Target, a DUF3343 domain-containing protein from Anaerococcus: MKGGFMNVVVGFDTTSEAILTEEFFKEKDLKGELIPIPDELGAGCGLCYKFFTDNEEEIRKIMEENELSFSIIKVMEV

Starting design, a 77-residue minibinder: PSIYDIMKKFIEKLKEYDKEIADELEEILNQGDDDEVYRRILRKAQRFAREAENEVAKLLLQGMVADLRAYLERRAQ

The two are predicted to dock like this:
């Protein structure tokens, strides 16, 4: 099975939201990186945050509990 | 977070991709926390976004422009 390389990718309405998200997660075990928006996600602010996990529920819960704004969250191959 | 804080975060991140542009914008931001400073940064960031070769730097600059435009438009009301 070729699984295990799927990643949670978060899209934003503003680039500042992406940067604030990176800052919040910088000191957590759930690190990630800023990436250009993947073609599959279409138009947006141009930057997304890619987590090195496929656990969407965990990421969504943490972001919502900490009031981190986002426009879309999706598990995808990046 | 204030617009000043947001611009500082953009500039700090930008240093990873284009230090010369980031340092120039930081020098302007150090002049104050007022709309004239933000209009200057807006004009510079727009120019740099067109000229930048690094894709992430270009996207960061476009984000700075978008946030500054929204901020300044709200204050002009």
């Amino acid at each position: 099975m070729k699984g295990g390389f799927m990643n949670v990718v978060v899209g934003f309405d503003t680039t500042s939201e992406a940067i604030l998200t990176e800052e919040f997660f910088k000191e957590k075990d759930l690190k990630g990186e800023l990436i250009p928006i993947p073609d599959e996600l279409g138009a947006g602010c141009g930057l997304c945050y890619k987590f090195f996990t496929d656990n969407e529920e965990e990421i969504r819960k943490i972001m919502e509990e900490n009031e981190l704004s986002f426009s879309i969250i999706k598990v995808m191959e990046v | 977070p204030s617009i000043y804080d947001i611009m500082k975060k953009f500039i700090e991140k930008l240093k990873e991709y284009d230090k010369e542009i980031a340092d120039e914008l930081e020098e302007i931001l150090n002049q104050g926390d007022d709309d004239e400073v933000y209009r200057r940064i807006l004009r510079k960031a727009q120019r740099f976004a067109r000229e930048a070769e690094n894709e992430v730097a270009k996207l960061l600059l476009q984000g700075m422009v978008a946030d500054l435009r929204a901020y300044l438009e709200r204050r002009a009301q």

The site comprised a helical stretch of the target (T15, S16, I19, L20, E22 and E23), a hydrophobic strand surface (L34, I35, P36 and L47) and the loop residues C45 and G46. All structures were computed, and every binding outcome was inferred from them rather than measured.

The starting binder met this site with helices 1 and 4. On helix 1, K9 lay against target L20 and formed a salt bridge with target E23, F10 covered target T15, S16 and I19, and K13 paired with target E22 while touching target L34. On helix 4, E55 rested on target P36, L59 on target P36, G46 and L47, and L60 on target I19 and L47, while D67 hydrogen-bonded to target S16. Each mutant was made from, and compared with, the best design so far, termed the incumbent. Residues below belong to the binder unless marked as the target's.

The predicted outcome of F10→L with V56→I was a gain in binding to the target. On helix 1, leucine kept the contact with target I19 but gave up those that the phenylalanine ring had made with target T15 and S16. On helix 4, V56 had made no consistent contact, whereas isoleucine, larger by a methylene group, reached target I35 and P36. I6 also settled against target S16. The added hydrophobic contact on the strand may have outweighed the reduced coverage at position 10, although neither edit was tested alone. Both were carried forward.

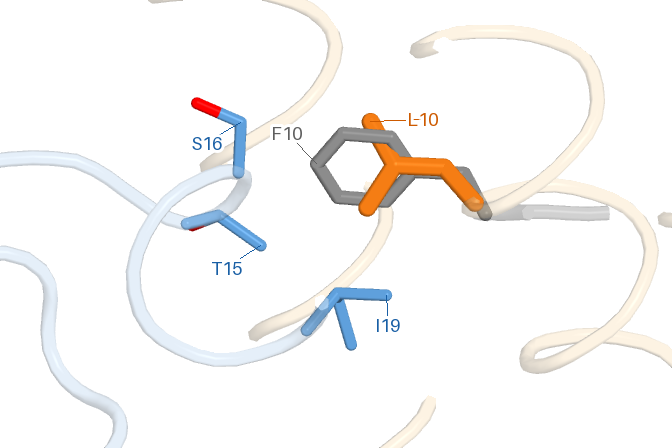
F10→L, with the old side chain in gray, the new one in orange and target T15, S16 and I19 in blue. Only one of the repeated predictions is pictured each time, with dashes for its possible hydrogen bonds; the text counts only contacts that most of the models share.

With D5→E and K15→R, predicted binding improved. Both helix 1 edits preserved charge, and neither position engaged the target steadily before or after. Elsewhere, D67 gained hydrogen bonding to target S16, and L60 lost contact with target I19. Glutamate generally suits a helix better than aspartate does, so an indirect effect was plausible, but the contacts did not explain the gain or assign it to either edit. This mutant became the incumbent.

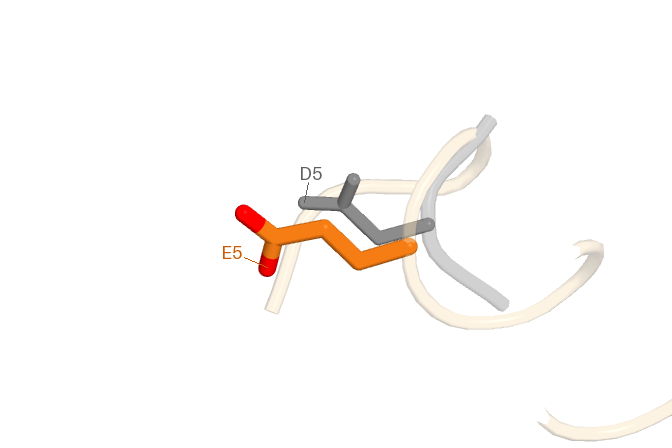
D5→E, with no target residue near enough to be drawn.

All told, the L60→I mutant was predicted to bind the target far more weakly. Leucine at this helix 4 position had sat against target L47, whereas isoleucine only grazed target T15 and L47. The two side chains are equal in size, but isoleucine branches next to the backbone, which probably put its bulk in a poor position to meet the strand. L60 was retained.

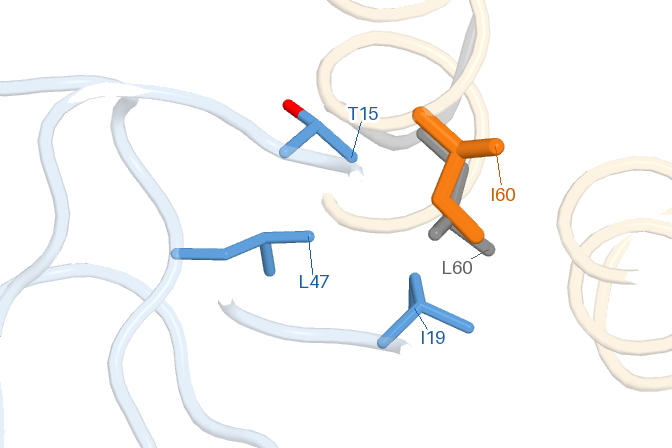
L60→I beside target T15, I19 and L47.

The L59→Y mutant was expected to bind much less strongly. Tyrosine on helix 4 touched target P36, G46 and L47, just as leucine had, while D67 lost hydrogen bonding to target S16. A large, rigid ring may have fitted this surface poorly and shifted the helix, though the unchanged local partners left the size of the loss largely unexplained. The edit was discarded.

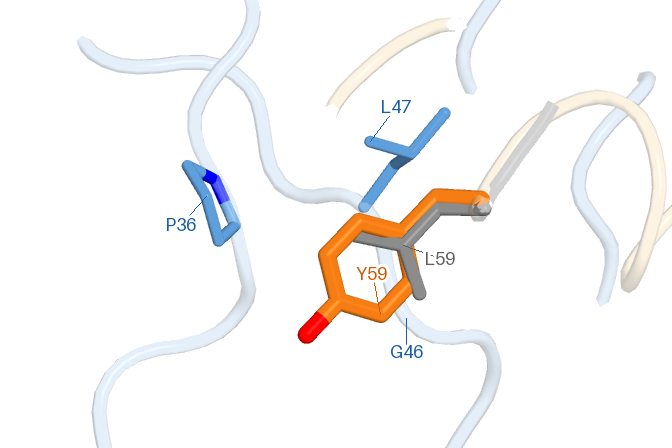
L59→Y beside target P36, G46 and L47.

For the E55→Q mutant, computed binding was on par with that of the incumbent. Glutamate and glutamine both rested on target P36 from helix 4. Proline offers no charged partner, so the contact probably depended on the shape that the two side chains share and little on the negative charge. The incumbent kept E55.

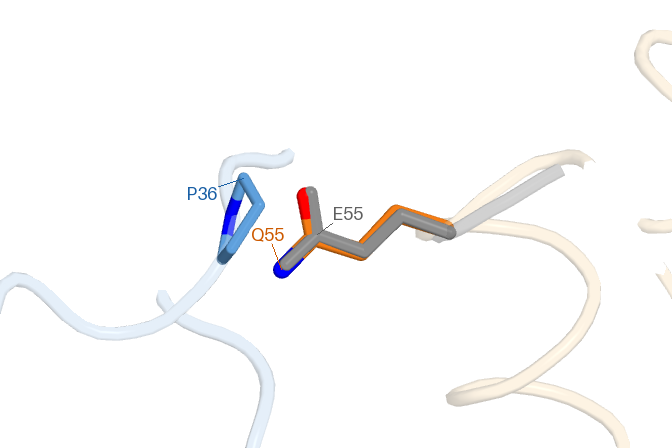
E55→Q beside target P36.

For the G63→L mutant, modelled binding deteriorated sharply. Glycine on helix 4 had only brushed target T15, and with leucine in its place the binder could no longer be positioned reliably on the target, so no new contacts could be read. One interpretation was that the lack of a side chain let helix 4 approach closely, and that leucine obstructed this approach. G63 was retained.

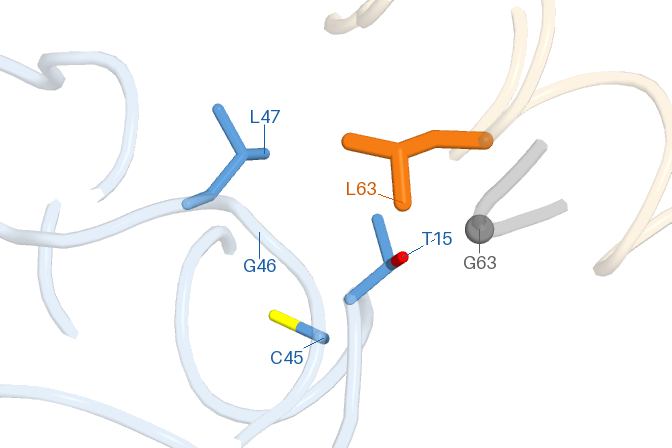
G63→L with target T15, C45, G46 and L47.

The computed outcome of I6→M was a gain in binding. Isoleucine on helix 1 had touched target S16; methionine kept that contact and extended to target L20. Its longer, unbranched and flexible side chain probably covered hydrophobic surface on the target helix that isoleucine could not reach. M6 was carried forward in the new incumbent.

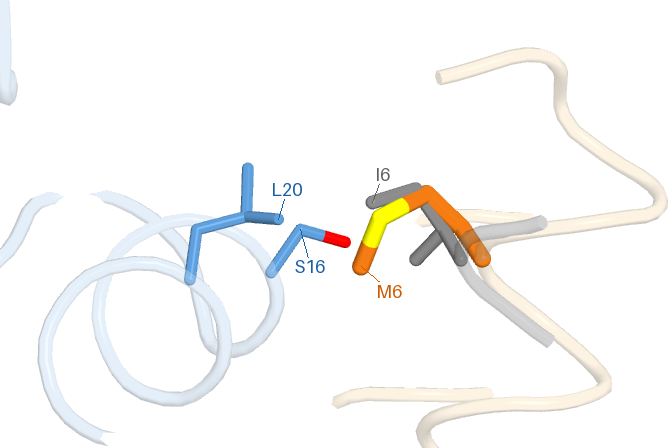
I6→M beside target S16 and L20.

With Q46→A and D67→H, predicted binding suffered greatly. Position 46, on helix 3, had no steady contact with the target as either residue. On helix 4, histidine preserved the hydrogen bonding of aspartate to target S16, including that to its backbone, and also leaned against the serine. L60, however, lost its contact with target L47. That loss might have reflected a change in how helix 4 was seated, but this mutant alone could not show which edit was responsible. Neither was kept.

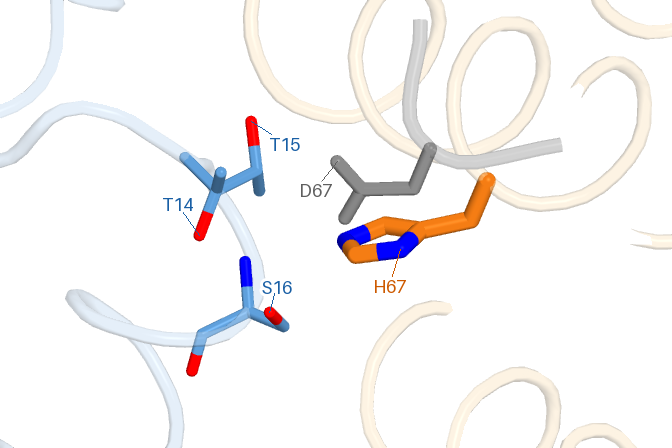
D67→H, made together with Q46→A, beside target T14, T15 and S16.

All told, the mutant carrying D67→H alone was predicted to bind about as well as the incumbent. Histidine still hydrogen-bonded to target S16, although no longer to its backbone. Since histidine was tolerated by itself, the preceding loss probably arose from Q46→A or from the two edits in combination, even though Q46 had no direct hold on the target. The incumbent kept D67.

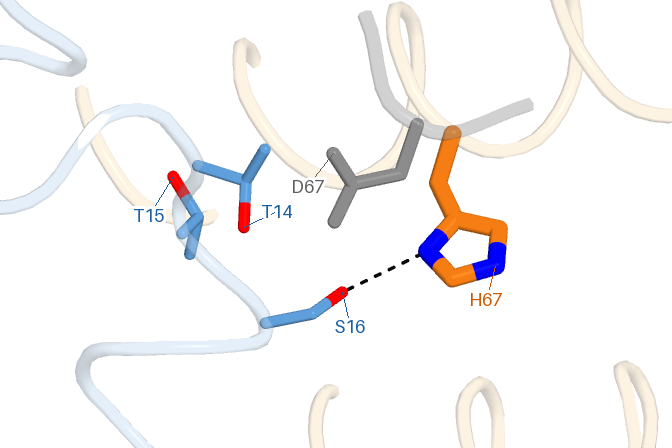
D67→H as a single edit, beside target T14, T15 and S16.

The mutant with P1→M and L10→V was expected to bind less strongly. In the incumbent, the N-terminal proline lay against target L20, which methionine only skimmed. Valine on helix 1 kept the contact of leucine with target I19, and D67 lost its hydrogen bond to the backbone of target S16. Looser coverage of target L20 and the shorter reach and lower helix propensity of valine were all plausible causes, and they could not be separated. Both edits were dropped.

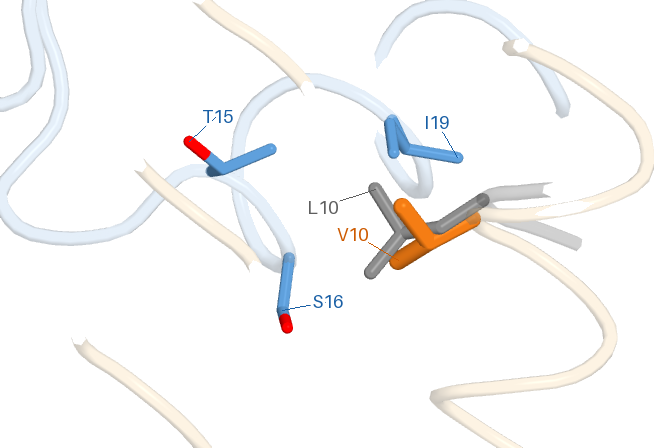
L10→V beside target T15, S16 and I19.

For the L10→Y mutant, computed binding was stronger than that of the incumbent. Where leucine had touched only target I19, tyrosine spread over target T15, S16 and I19 and hydrogen-bonded to the backbone of target S16. It thus recovered the footprint of the original phenylalanine and added a polar link, which probably suited a patch where small polar residues adjoin a hydrophobic one. The gain came even though D67 lost its hydrogen bonds to target S16 and K13 lost a contact with target I19. Y10 was carried forward.

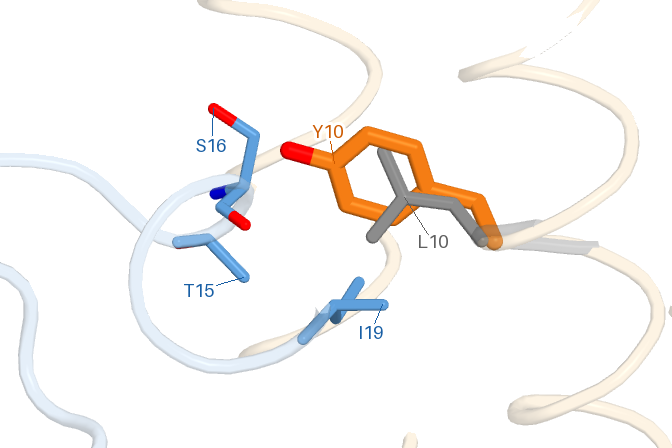
L10→Y beside target T15, S16 and I19.

For the R39→K mutant, modelled binding persisted essentially unchanged. Neither side chain at this helix 3 position made lasting contact with the target, and the positive charge was conserved, so the edit presumably left the interface undisturbed. R39 was retained.

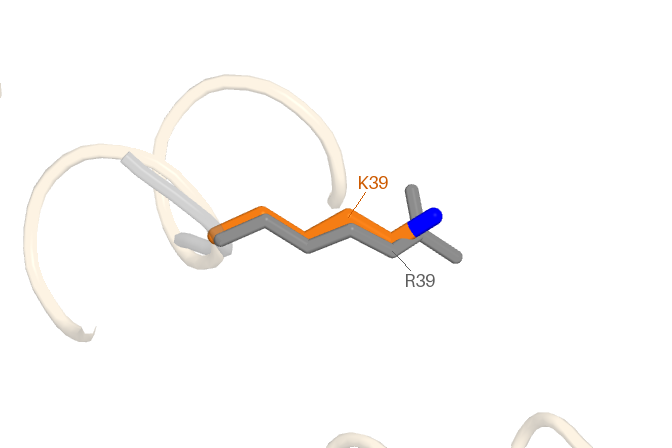
R39→K, with no target residue close enough to be shown.

The predicted outcome of P1→V with G63→N was a large loss of binding. Proline had rested on target L20 and glycine had lightly touched target T15, but the mutant gave no trustworthy arrangement of the complex. The result resembled that of G63→L and was consistent with little room at position 63 for either a polar or a nonpolar side chain of this size. A contribution from P1→V could not be excluded. The incumbent stood.

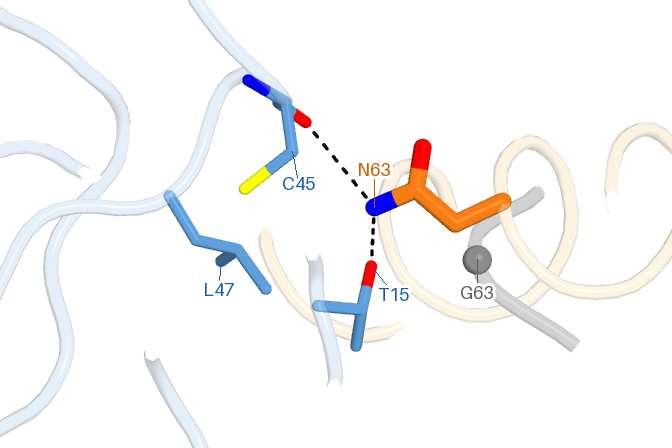
G63→N with target T15, C45 and L47.

With Y17→H, predicted binding was essentially unaffected. This helix 1 position had no consistent target partner with either ring. Elsewhere, Y10 exchanged its close packing against target S16 for further hydrogen bonding to it, and D67 regained a hydrogen bond to the same serine. These rearrangements brought no evident net benefit, and Y17 was kept.

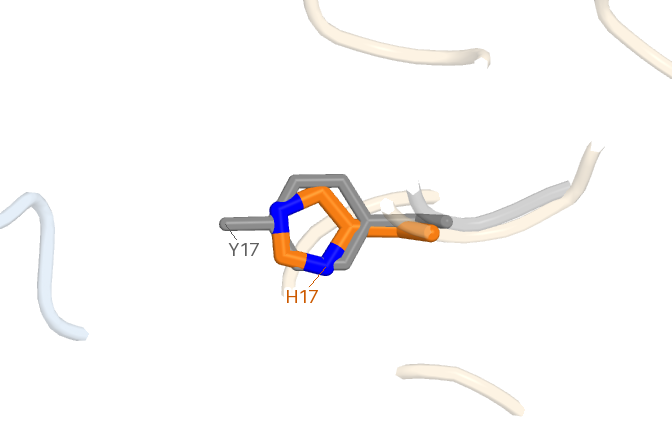
Y17→H, with no target residue within drawing range.

All told, the mutant with P1→K and D67→P was predicted to bind far more weakly. Lysine lost the contact of the terminal proline with target L20, and proline at position 67 lost the glancing contact of aspartate with target S16. M6 came away from target S16 and L20, Y10 traded packing for hydrogen bonding at target S16, and binder E16 moved close to the like-charged target E22. Proline lacks a backbone amide hydrogen and may have distorted helix 4, while lysine was probably a poor neighbor for a hydrophobic leucine. The effects were not separated, and neither edit was kept.

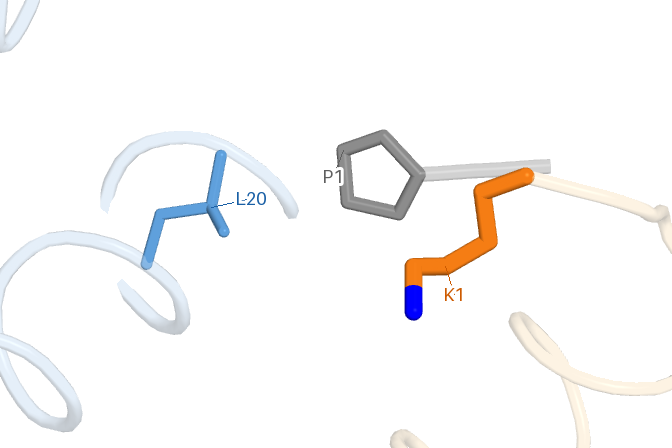
P1→K with target L20.

The mutant with I56→M and L60→M was expected to bind about as strongly as the incumbent. On helix 4, M56 kept target P36 and L47 and exchanged target I35 for L34. M60 kept target I19 and L47, both touched by leucine in this incumbent, and added target T15. K13 gained packing against target E22, while Y10 and D67 gained hydrogen bonds to target S16 and Y10 lost its packing there. Flexible methionines apparently adapted to the hydrophobic surface, as isoleucine at position 60 had not, but the added contacts conferred no clear advantage. I56 and L60 were retained.

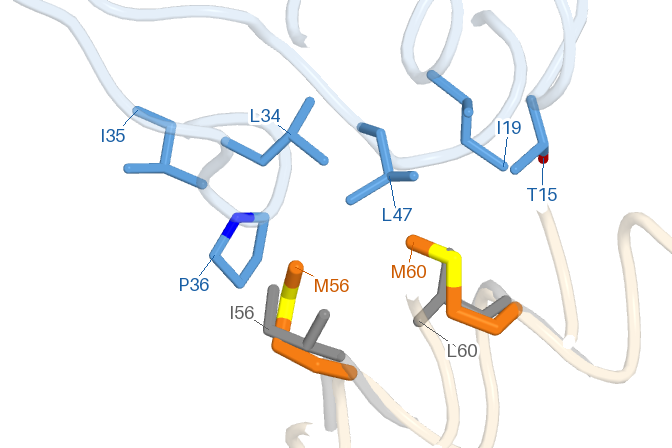
I56→M and L60→M beside target T15, I19, L34, I35, P36 and L47.

For the E55→M mutant, computed binding was on par with that of the incumbent. Methionine lay against target P36, as glutamate and glutamine had. The similar behavior of charged, neutral polar and hydrophobic residues suggested that a side chain of about this length sufficed, whatever its terminal group. E55 stayed in place.

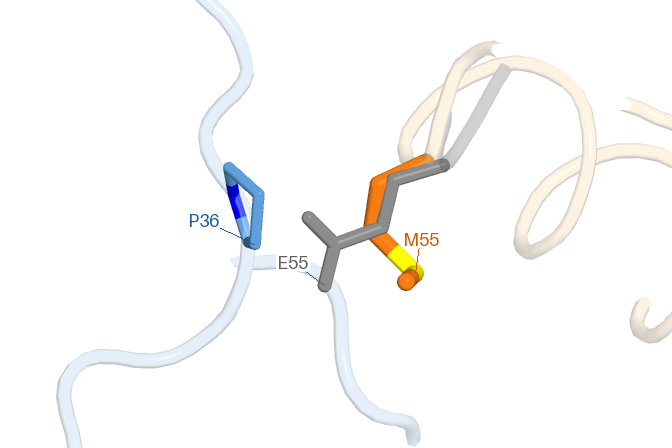
E55→M beside target P36.

For the M6→R mutant, modelled binding deteriorated severely. Methionine had bridged target S16 and L20, whereas arginine only grazed the serine and no longer met the leucine. P1 also lost target L20. Y10 and D67 gained hydrogen bonds to target S16, with Y10 again losing its packing there, but this did not compensate. The charged guanidinium group was probably ill suited to the nonpolar surface that methionine had covered, and the edit was discarded.

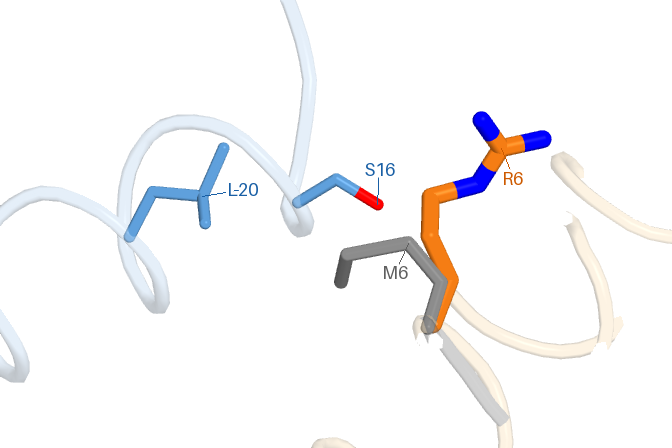
M6→R with target S16 and L20.

The best design overall was the incumbent established by L10→Y: PSIYEMMKKYIEKLREYDKEIADELEEILNQGDDDEVYRRILRKAQRFAREAENEIAKLLLQGMVADLRAYLERRAQ

It differed from the starting design by D5→E, I6→M, F10→Y (by way of leucine), K15→R and V56→I. Its predicted binding was far stronger than that of the start, and its interface was modelled with confidence.

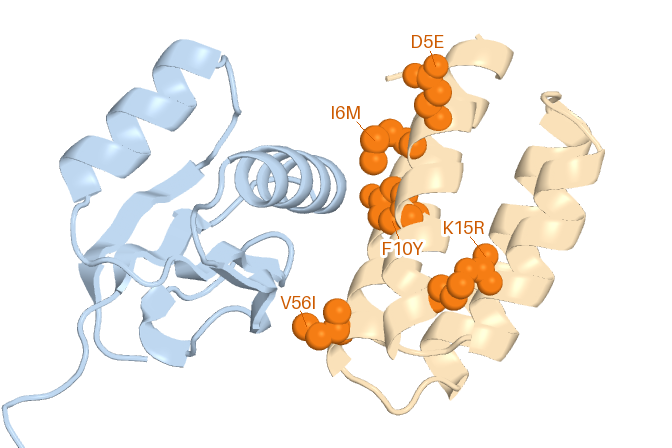
The whole final complex, with the target in pale blue, the binder in pale orange and the side chains that differ from the start as orange spheres.

Taken together, the predictions favored a binder that covered the target helix with helix 1 and the hydrophobic strand surface with helix 4. The gains traceable to single edits came from a long, flexible, nonpolar methionine at position 6, reaching target L20, and from tyrosine at position 10, which combined a ring over target T15, S16 and I19 with a backbone hydrogen bond. P1 also covered target L20, and every mutant that replaced it fared worse, although each carried a second edit. K9 and K13 supplied positive charges opposite target E23 and E22, but were never varied.

On helix 4, the predictions favored aliphatic side chains of suitable shape: isoleucine at position 56 against target I35, P36 and L47, leucine at 59 against target P36, G46 and L47, and leucine at 60 against target I19 and L47. Methionines at 56 and 60 were tolerated as a pair, and position 63 was best left as glycine. Position 55 accepted varied chemistry, position 67 accepted histidine, and hydrogen bonding from 67 to target S16 appeared dispensable. The predictions argued against arginine at 6, tyrosine at 59, β-branched isoleucine at 60 and added bulk at 63. On the less certain evidence of paired edits, they also argued against valine at 10, alanine at 46 and proline at 67.